# Editing a nanobody against a TfoX/Sxy family protein

Our target was a TfoX/Sxy family protein from Hyphomicrobiales, possibly a single domain of it: MAVSKEFAECLREQFSVVPGSETRRMFGGVGVFRHGLMYALGTSGGRLAFKTDSETIPAFEAAHCEEWIHTRANGTTARMGYWYAPDYILDDPEAFEKWAFEAYVTAVRADSRKPAGKRKLK

The starting nanobody, numbered sequentially along its chain: EVQLVESGGGLVQPGGSLRLSCAASDYTFSDYAYGWYRQAPGKGREFVAAIFTDDLTDYADSVKGRFTISRDNSKNTVYLQMNSLRAEDTAVYYCAANDGSKSDVAYWGQGTQVTVSS

The two are predicted to dock like this:
């Protein structure tokens, strides 16, 4: 089942506050990219999640956000490295920009740890 | 021009398991997102699972907790581990790739049949 056209357009508009961002439909969801780095995903269920790491997770915890966890077929769990966005930012462009930009910076940190030939950024 | 070749389909009893493999021909395997779709007789093709370039995974509600997508970049291979199979899972399963183009799916495999029957 594909993400709704309305949700995809909403995300495109919301992420316009981070210049250079692109939304792309991907496998039933909407991937959000900047400079070739994915930093957010709109799920097929209509929820927005941001890429996180050890530097940003405390802010998500303080905002009482939900971590994206997958339960594998064998009953074990996997942490996806993404957390769902705080609900209030969808109506607050200034807050949205701050949360989205921090997720992009997180993607930049992940990219910088790759071998030089594998990095998207120079 | 990624070529995708699925394998591992077959006949299995309800409650059983199968692991599907999708071998990709492109040396830039780690730069693509991959997914599995399925098509049952008389139905449209439906999303099953995806694994993105940063290993984020997403699943259709009907398979959550039963199926696991994974990949092995050293073998250029994507897997779908299917547990607790049901008759409703009977379908041709297709591997799909997204290369960052505007298309939802840039490349499709030819499919592998999974049949769940007593």
């Amino acid at each position: 089942m594909a993400v709704s056209k309305e949700f995809a357009e909403c995300l495109r508009e919301q992420f316009s506050v981070v210049p250079g961002s692109e939304t792309r439909r991907m496998f039933g969801g909407v991937g959000v990219f900047r400079h070739g780095l994915m930093y957010a995903l709109g799920t097929s269920g209509g929820r927005l999640a941001f890429k996180t790491d050890s530097e940003t997770i405390p802010a998500f915890e303080a905002a009482h956000c939900e971590e994206w966890i997958h339960t594998r077929a064998n009953g074990t769990t996997a942490r996806m490295g993404y957390w769902y966005a705080p609900d209030y930012i969808l109506d607050d462009p200034e807050a949205f920009e701050k949360w989205a930009f921090e997720a992009y910076v997180t993607a930049v940190r992940a990219d910088s740890r790759k071998p030089a030939g594998k990095r998207k950024l120079k | 021009e990624v070529q995708l070749v699925e394998s591992g389909g077959g006949l299995v009893q309800p409650g059983g398991s199968l692991r599907l493999s999708c071998a990709a021909s492109d040396y830039t395997f780690s730069d693509y997102a991959y997914g599995w779709y399925r098509q049952a007789p008389g139905k449209g093709r439906e999303f099953v699972a995806a694994i993105f370039t940063d290993d984020l995974t997403d699943y259709a509600d009907s398979v959550k907790g039963r199926f696991t997508i994974s990949r092995d970049n050293s073998k250029n291979t994507v897997y779908l581990q299917m547990n607790s199979l049901r008759a409703e899972d009977t379908a041709v399963y297709y591997c799909a790739a997204n290369d960052g183009s505007k298309s939802d799916v840039a490349y499709w495999g030819q499919g592998t049949q999974v049949t769940v029957s007593s």

All structures and changes in binding here were computed by a model that scores predicted interfaces, and none was measured.

## Step 1: Y34->F + G35->S

Let's begin in the nanobody's CDR1, where Y34 and G35 only grazed the target's F27. With both edited, the modelled interface deteriorated sharply from that of the starting design, our template, meaning the best design so far. No reliable pose emerged. Losing a hydroxyl or filling the space beside the glycine could have been responsible.

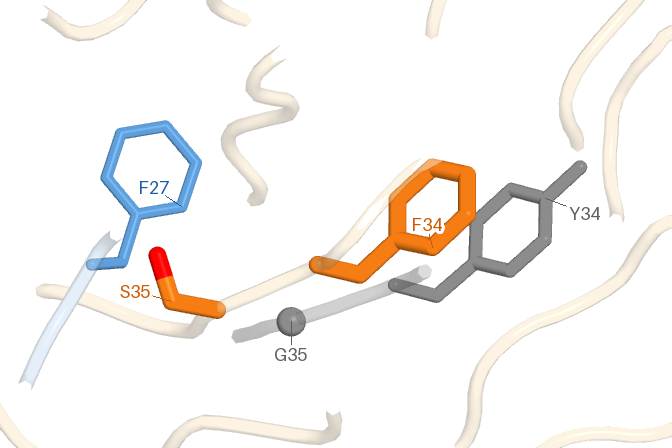
Y34->F + G35->S near the target's F27, with old side chains gray, new ones orange and target residues blue. Throughout, dashed lines are the polar contacts of just the one model drawn; only those that persist from model to model count as bonds in the text.

## Step 2: D104->T

In CDR3, D104 lay against the target's R25 and M26 and hydrogen-bonded to the backbone of its F27. The threonine variant was predicted to bind more weakly. It could not be placed with confidence, perhaps because a branched, neutral side chain could not reproduce the aspartate's bond.

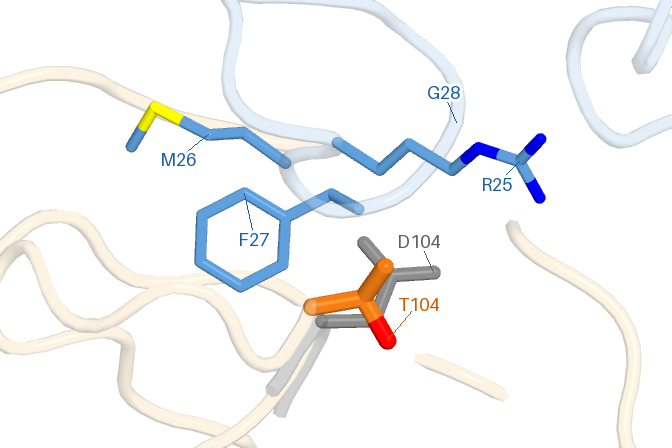
D104->T beside the target's R25, M26 and F27.

## Step 3: L56->E

Over in CDR2, L56 rested on the target's L41, W68, M80 and Y82. Glutamate here was far inferior by the score. There was no dependable pose to inspect, but look at those neighbours: a charge would probably give up water for little return on such a greasy patch.

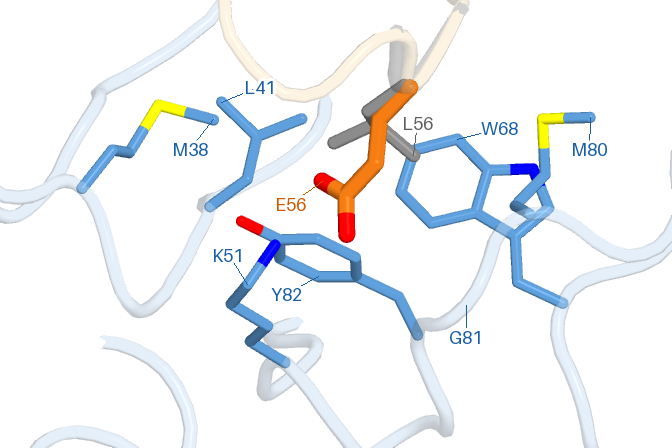
L56->E laid onto the template's pose, among the target's L41, W68, M80 and Y82.

## Step 4: D104->M

Back to D104, with its hydrogen bond to the backbone of the target's F27. With methionine, the modelled interface deteriorated, and the pose was uncertain. Both replacements had removed the carboxylate, which suggested that it mattered in this template.

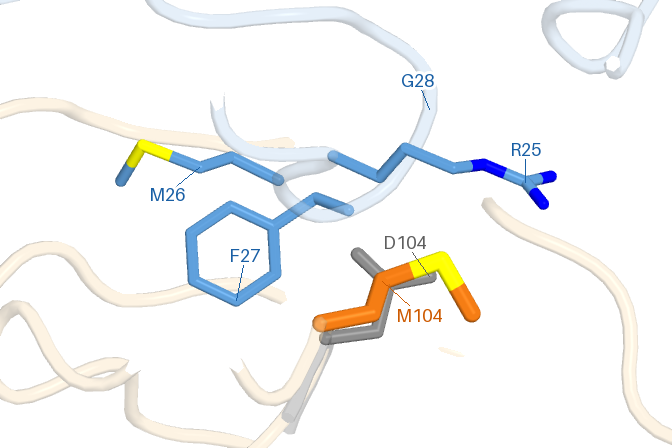
D104->M beside the target's R25, M26 and F27.

## Step 5: F52->Y + N98->Q

F52 in CDR2 touched the target's M26, F27, M38 and L41, while N98 in CDR3 met M26 and F27. This pair was predicted to bind much more tightly, and it became the template.

Y52 gave up F27, kept its other partners and hydrogen-bonded to the backbone of the target's M26. Q98 kept its packing and bonded to the backbone of the target's R25. Elsewhere, the nanobody's Y37 bonded to the F27 backbone, its A96 met F27 and its D58 bonded to the target's S44, while its D104 and V105 let go of F27. An added hydroxyl and a longer amide plausibly brought the target's backbone within reach, though we could not divide the credit.

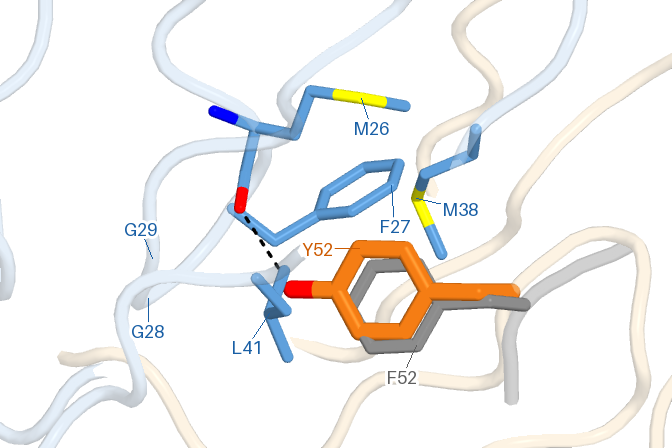
F52->Y near the target's M26, F27, M38 and L41.

## Step 6: A33->S

The methyl group of A33, in CDR1, sat against the target's F27. What did adding a hydroxyl do? The modelled interface deteriorated badly, leaving no trustworthy pose. I would infer that this spot beside the aromatic ring offered a polar group no partner.

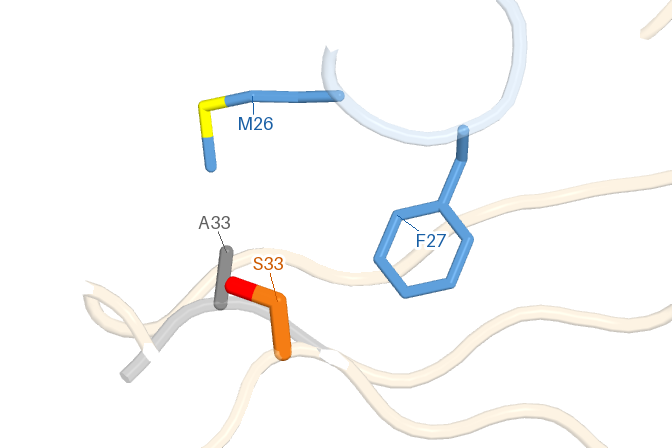
A33->S next to the target's M26 and F27.

## Step 7: A97->R + S103->T

Both positions were in CDR3, A97 just brushing the target's F27 and S103 its R24. By the score, the variant was greatly inferior. The model found no convincing placement. A bulky arginine may have disturbed the base of the loop, but neither edit was tested alone.

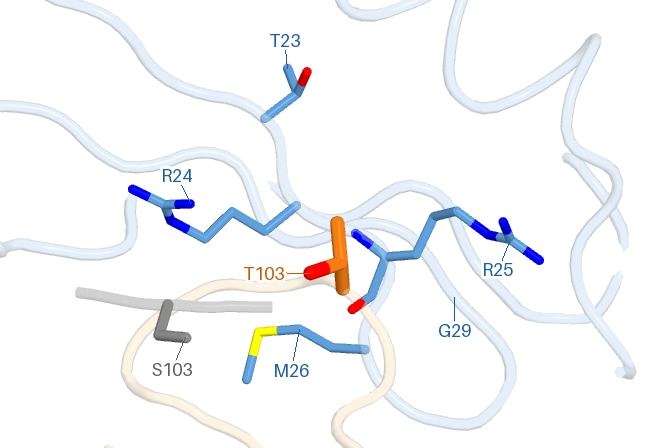
S103->T laid onto the template's pose, near the target's R24, R25 and M26.

## Step 8: L56->I

Now an isomer of L56, the leucine on the target's L41, W68, M80 and Y82. Isoleucine was predicted to bind more weakly.

It kept all those partners except L41. The nanobody's Y37 lost its bond to the target's F27 backbone, and its D54 lost one to the target's Y82, although new contacts appeared, including a salt bridge from its D104 to the target's R25. Branching close to the backbone may have shifted how CDR2 sat.

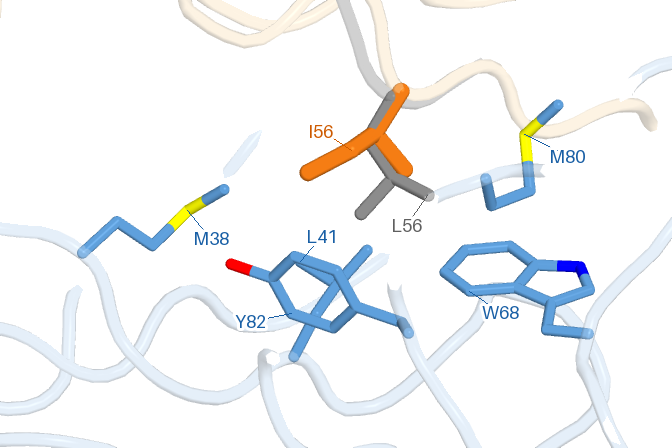
L56->I facing the target's L41, W68, M80 and Y82.

## Step 9: G35->Q + L56->S

This step paired G35, at the fringe of the target's F27, with L56 on the hydrophobic patch. The modelled interface deteriorated steeply, and no pose was credible. Glutamine may have crowded the first site, or serine may have been too polar for the second.

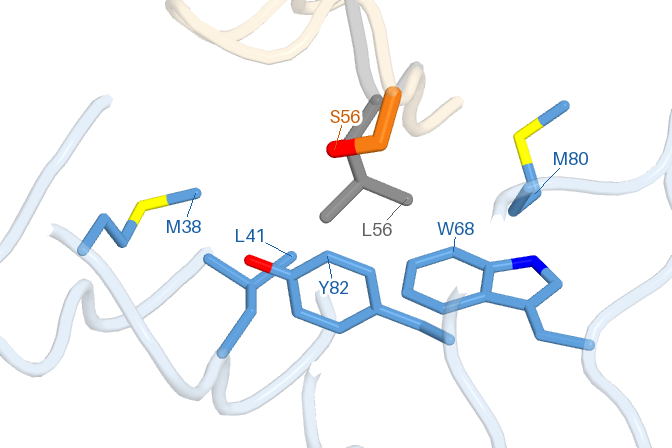
L56->S laid onto the template's pose, facing the target's L41, W68, M80 and Y82.

## Step 10: G35->S + L56->M

We had the same positions again, G35 near the target's F27 and L56 against its L41, W68, M80 and Y82. The variant was predicted to bind far more weakly, with its placement unresolved. Since methionine kept position 56 hydrophobic, suspicion fell on the serine, though the pairing left that unproven.

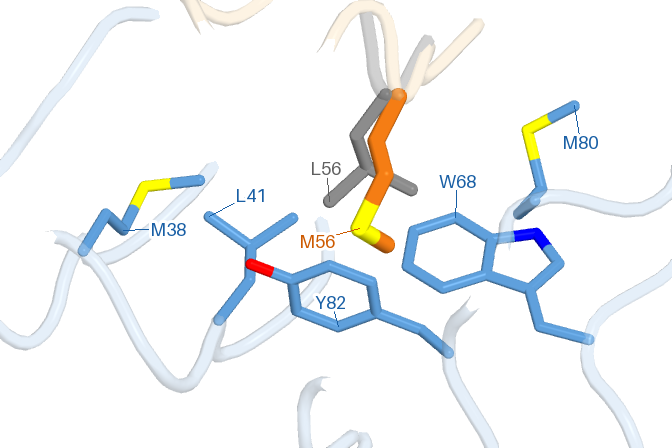
L56->M laid onto the template's pose, facing the target's L41, W68, M80 and Y82.

## Step 11: G35->I

Here G35, which scarcely touched the target's F27, was edited alone. Isoleucine proved far inferior by the score and gave no settled pose. Every variant that replaced this glycine had now fared badly. A likely reading was that having no side chain left room for the target's ring, or for the nanobody's own packing around it.

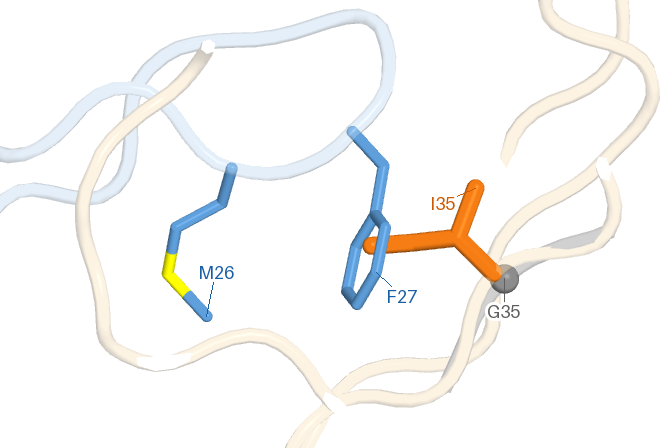
G35->I laid onto the template's pose, near the target's M26 and F27.

## Step 12: V105->K

By now V105, in CDR3, had no steady contact with the target. With lysine, the modelled interface improved, and this became the template.

K105 made no lasting contact either, and the nanobody's D104 lost a salt bridge to the target's R24. Lysine might have suited an exposed position better than valine, but the contacts did not explain the gain.

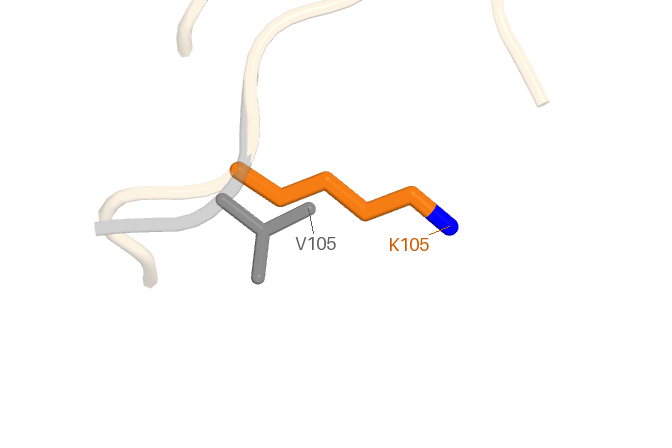
V105->K, with no target residue close enough to be drawn.

## Step 13: S103->Q

Along the same loop, S103 made only glancing contact with the target's R24. For glutamine, the prediction was much weaker binding.

Q103 hardly touched R24 either. The bond to the target's F27 backbone passed from the nanobody's Y37 to its Q98, and its S101 came off the target's F33. The larger side chain may have acted indirectly, by reshaping CDR3.

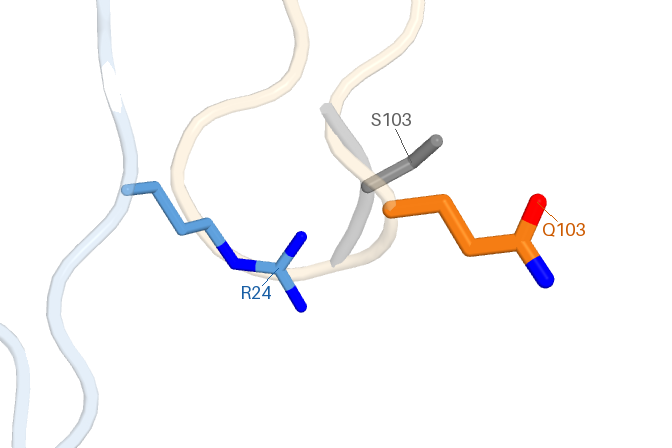
S103->Q near the target's R24.

## Step 14: S101->A

S101, also in CDR3, leaned on the target's F33 and G36. Removing its hydroxyl left the score essentially unchanged, and the template kept serine.

A101 held the same packing and made a backbone hydrogen bond to the target's R24, while the nanobody's T68 lost a bond to the backbone of the target's A73. Apparently the hydroxyl was dispensable.

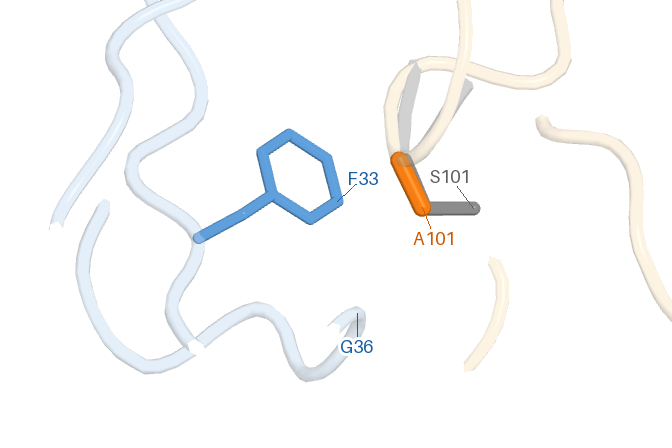
S101->A against the target's F33 and G36.

## Step 15: D54->M + A96->Y

D54 in CDR2 formed a salt bridge with the target's K51 and a hydrogen bond with its Y82, while A96 in CDR3 touched its F27. The modelled interface deteriorated severely.

M54 found no steady partner, Y96 still met F27, and the nanobody's T68 again lost its bond to the target's A73. Losing the charge pair was a plausible cause, but so was crowding by the tyrosine.

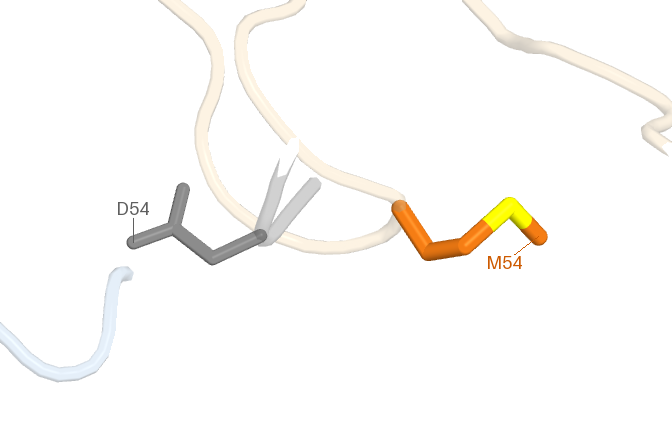
D54->M with the old nanobody laid onto the new pose and no target residue close enough to be drawn.

## Step 16: L56->P

Once more we came to L56, lying across the target's L41, W68, M80 and Y82. Proline was superior by the score and went into the template.

P56 touched only M80 and Y82. The nanobody's Y52 gained a bond to the backbone of the target's G29, and its D54 gained a salt bridge to the target's K114 while losing the bond to Y82. The T68 bond to the target's A73 went too. Proline is nonpolar and restricts the backbone, so it may have held CDR2 in a useful shape. Compared with isoleucine, it covered less of the patch and fared better.

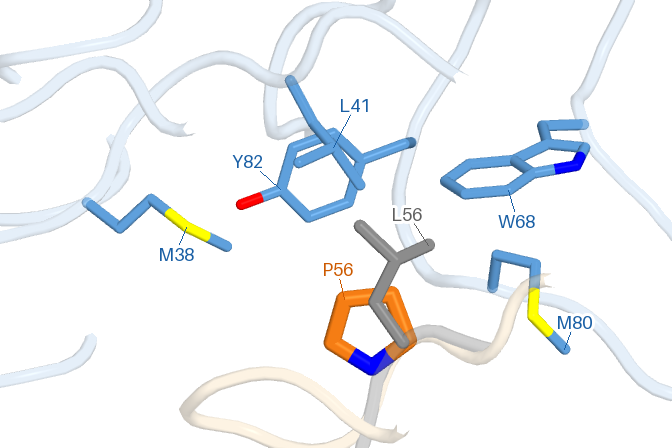
L56->P facing the target's L41, W68, M80 and Y82.

## Step 17: Q98->D + D104->G

In CDR3, Q98 bonded to the backbone of the target's R25 and lay against its M26 and F27, whereas D104 now only skimmed its R24. Together, the edits were predicted to weaken binding.

D98 kept the packing but traded the backbone bond for a salt bridge to R24, and G104 remained marginal. The nanobody's K102 paired with the target's E22, yet its A96 left the target's F27 and its S101 left F33 and G36. Either edit might have shifted the loop.

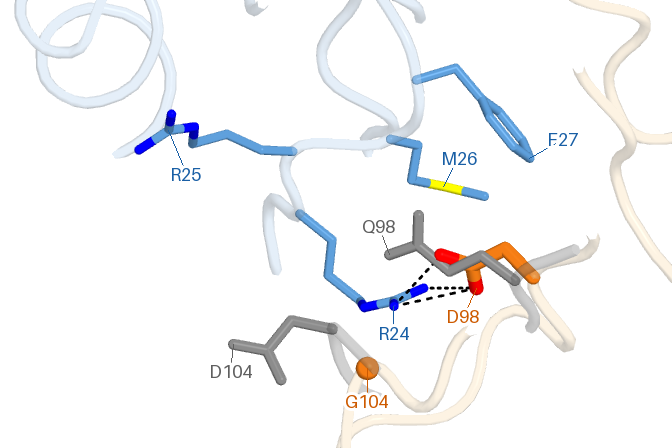
Q98->D + D104->G near the target's R24, R25, M26 and F27.

## Step 18: Q98->D

This time only Q98 changed, the glutamine bonded to the backbone of the target's R25. The modelled interface deteriorated here too, so the glycine edit was not needed for a loss.

D98 again paired with the target's R24, and the nanobody's A96 and S101 lost the same packing. New contacts, from its Y52 to the target's F27 and its S30 to the target's K118, did not compensate. Glutamine's reach and its ability to donate a hydrogen bond probably mattered more than a salt bridge.

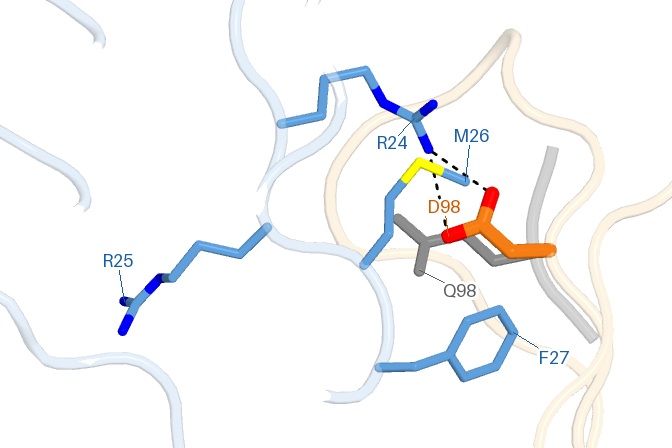
Q98->D near the target's R24, R25, M26 and F27.

## Step 19: A96->L + G100->W

Within CDR3, A96 rested on the target's F27, and the backbone of G100 bonded to its R24. Enlarging both gave a design far inferior by the score.

L96 still touched F27. W100 kept the backbone bond and spread over the target's M26, F33 and G36, while the nanobody's S101 lost F33 and G36. Extra bulk at either position may have strained the fit.

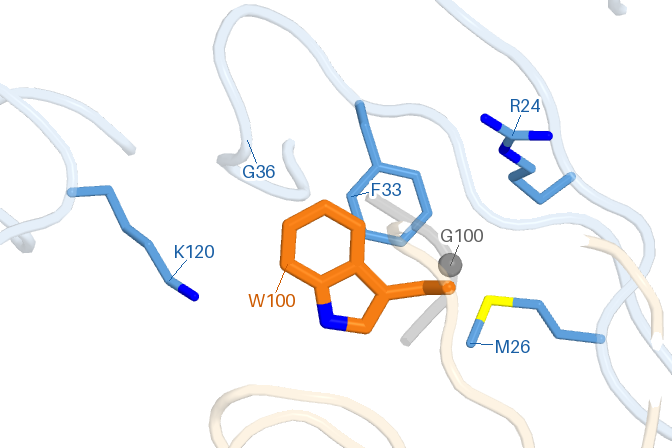
G100->W among the target's R24, M26, F33 and G36.

## What this target wants from a binder

The best design carried F52->Y + N98->Q + V105->K + L56->P. It had a confidently modelled interface and was predicted to bind much more tightly than the start.

Its sequence was: EVQLVESGGGLVQPGGSLRLSCAASDYTFSDYAYGWYRQAPGKGREFVAAIYTDDPTDYADSVKGRFTISRDNSKNTVYLQMNSLRAEDTAVYYCAAQDGSKSDKAYWGQGTQVTVSS

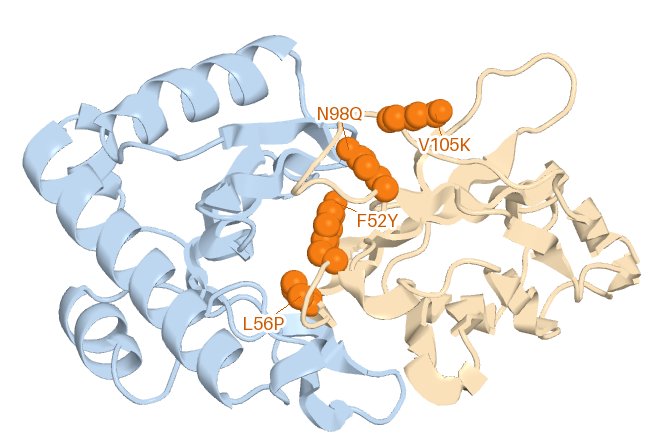
The final complex, with the target pale blue, the nanobody pale orange and the side chains that differ from the start as orange spheres.

So what should you take away? The predictions favored a pocket for the target's F27, lined by the nanobody's aromatic Y37 and F47 and its small A33, A50 and A96, with glycine kept at 35. They also favored side chains able to bond to the target's backbone around that ring: Y37 to F27, Y52 to M26 and G29, and Q98 to R25.

In the nanobody's CDR2, the preferred design had proline at 56 against the target's M80 and Y82, and aspartate at 54 between its K51 and K114. The nanobody's T57, D58 and Y59 added contacts with the target's S44, W68 and H70. In CDR3, small residues served at 100, 101 and 103, and lysine beat valine at 105 for reasons that stayed unclear.

The predictions argued against a hydroxyl at nanobody position 33, bulk at 35, an acid at 56 or 98, and glutamine at 103. Larger residues at 96, 97 and 100 were suspect too, though tested only in pairs. Throughout, a new salt bridge or a broader contact was no guarantee of tighter predicted binding.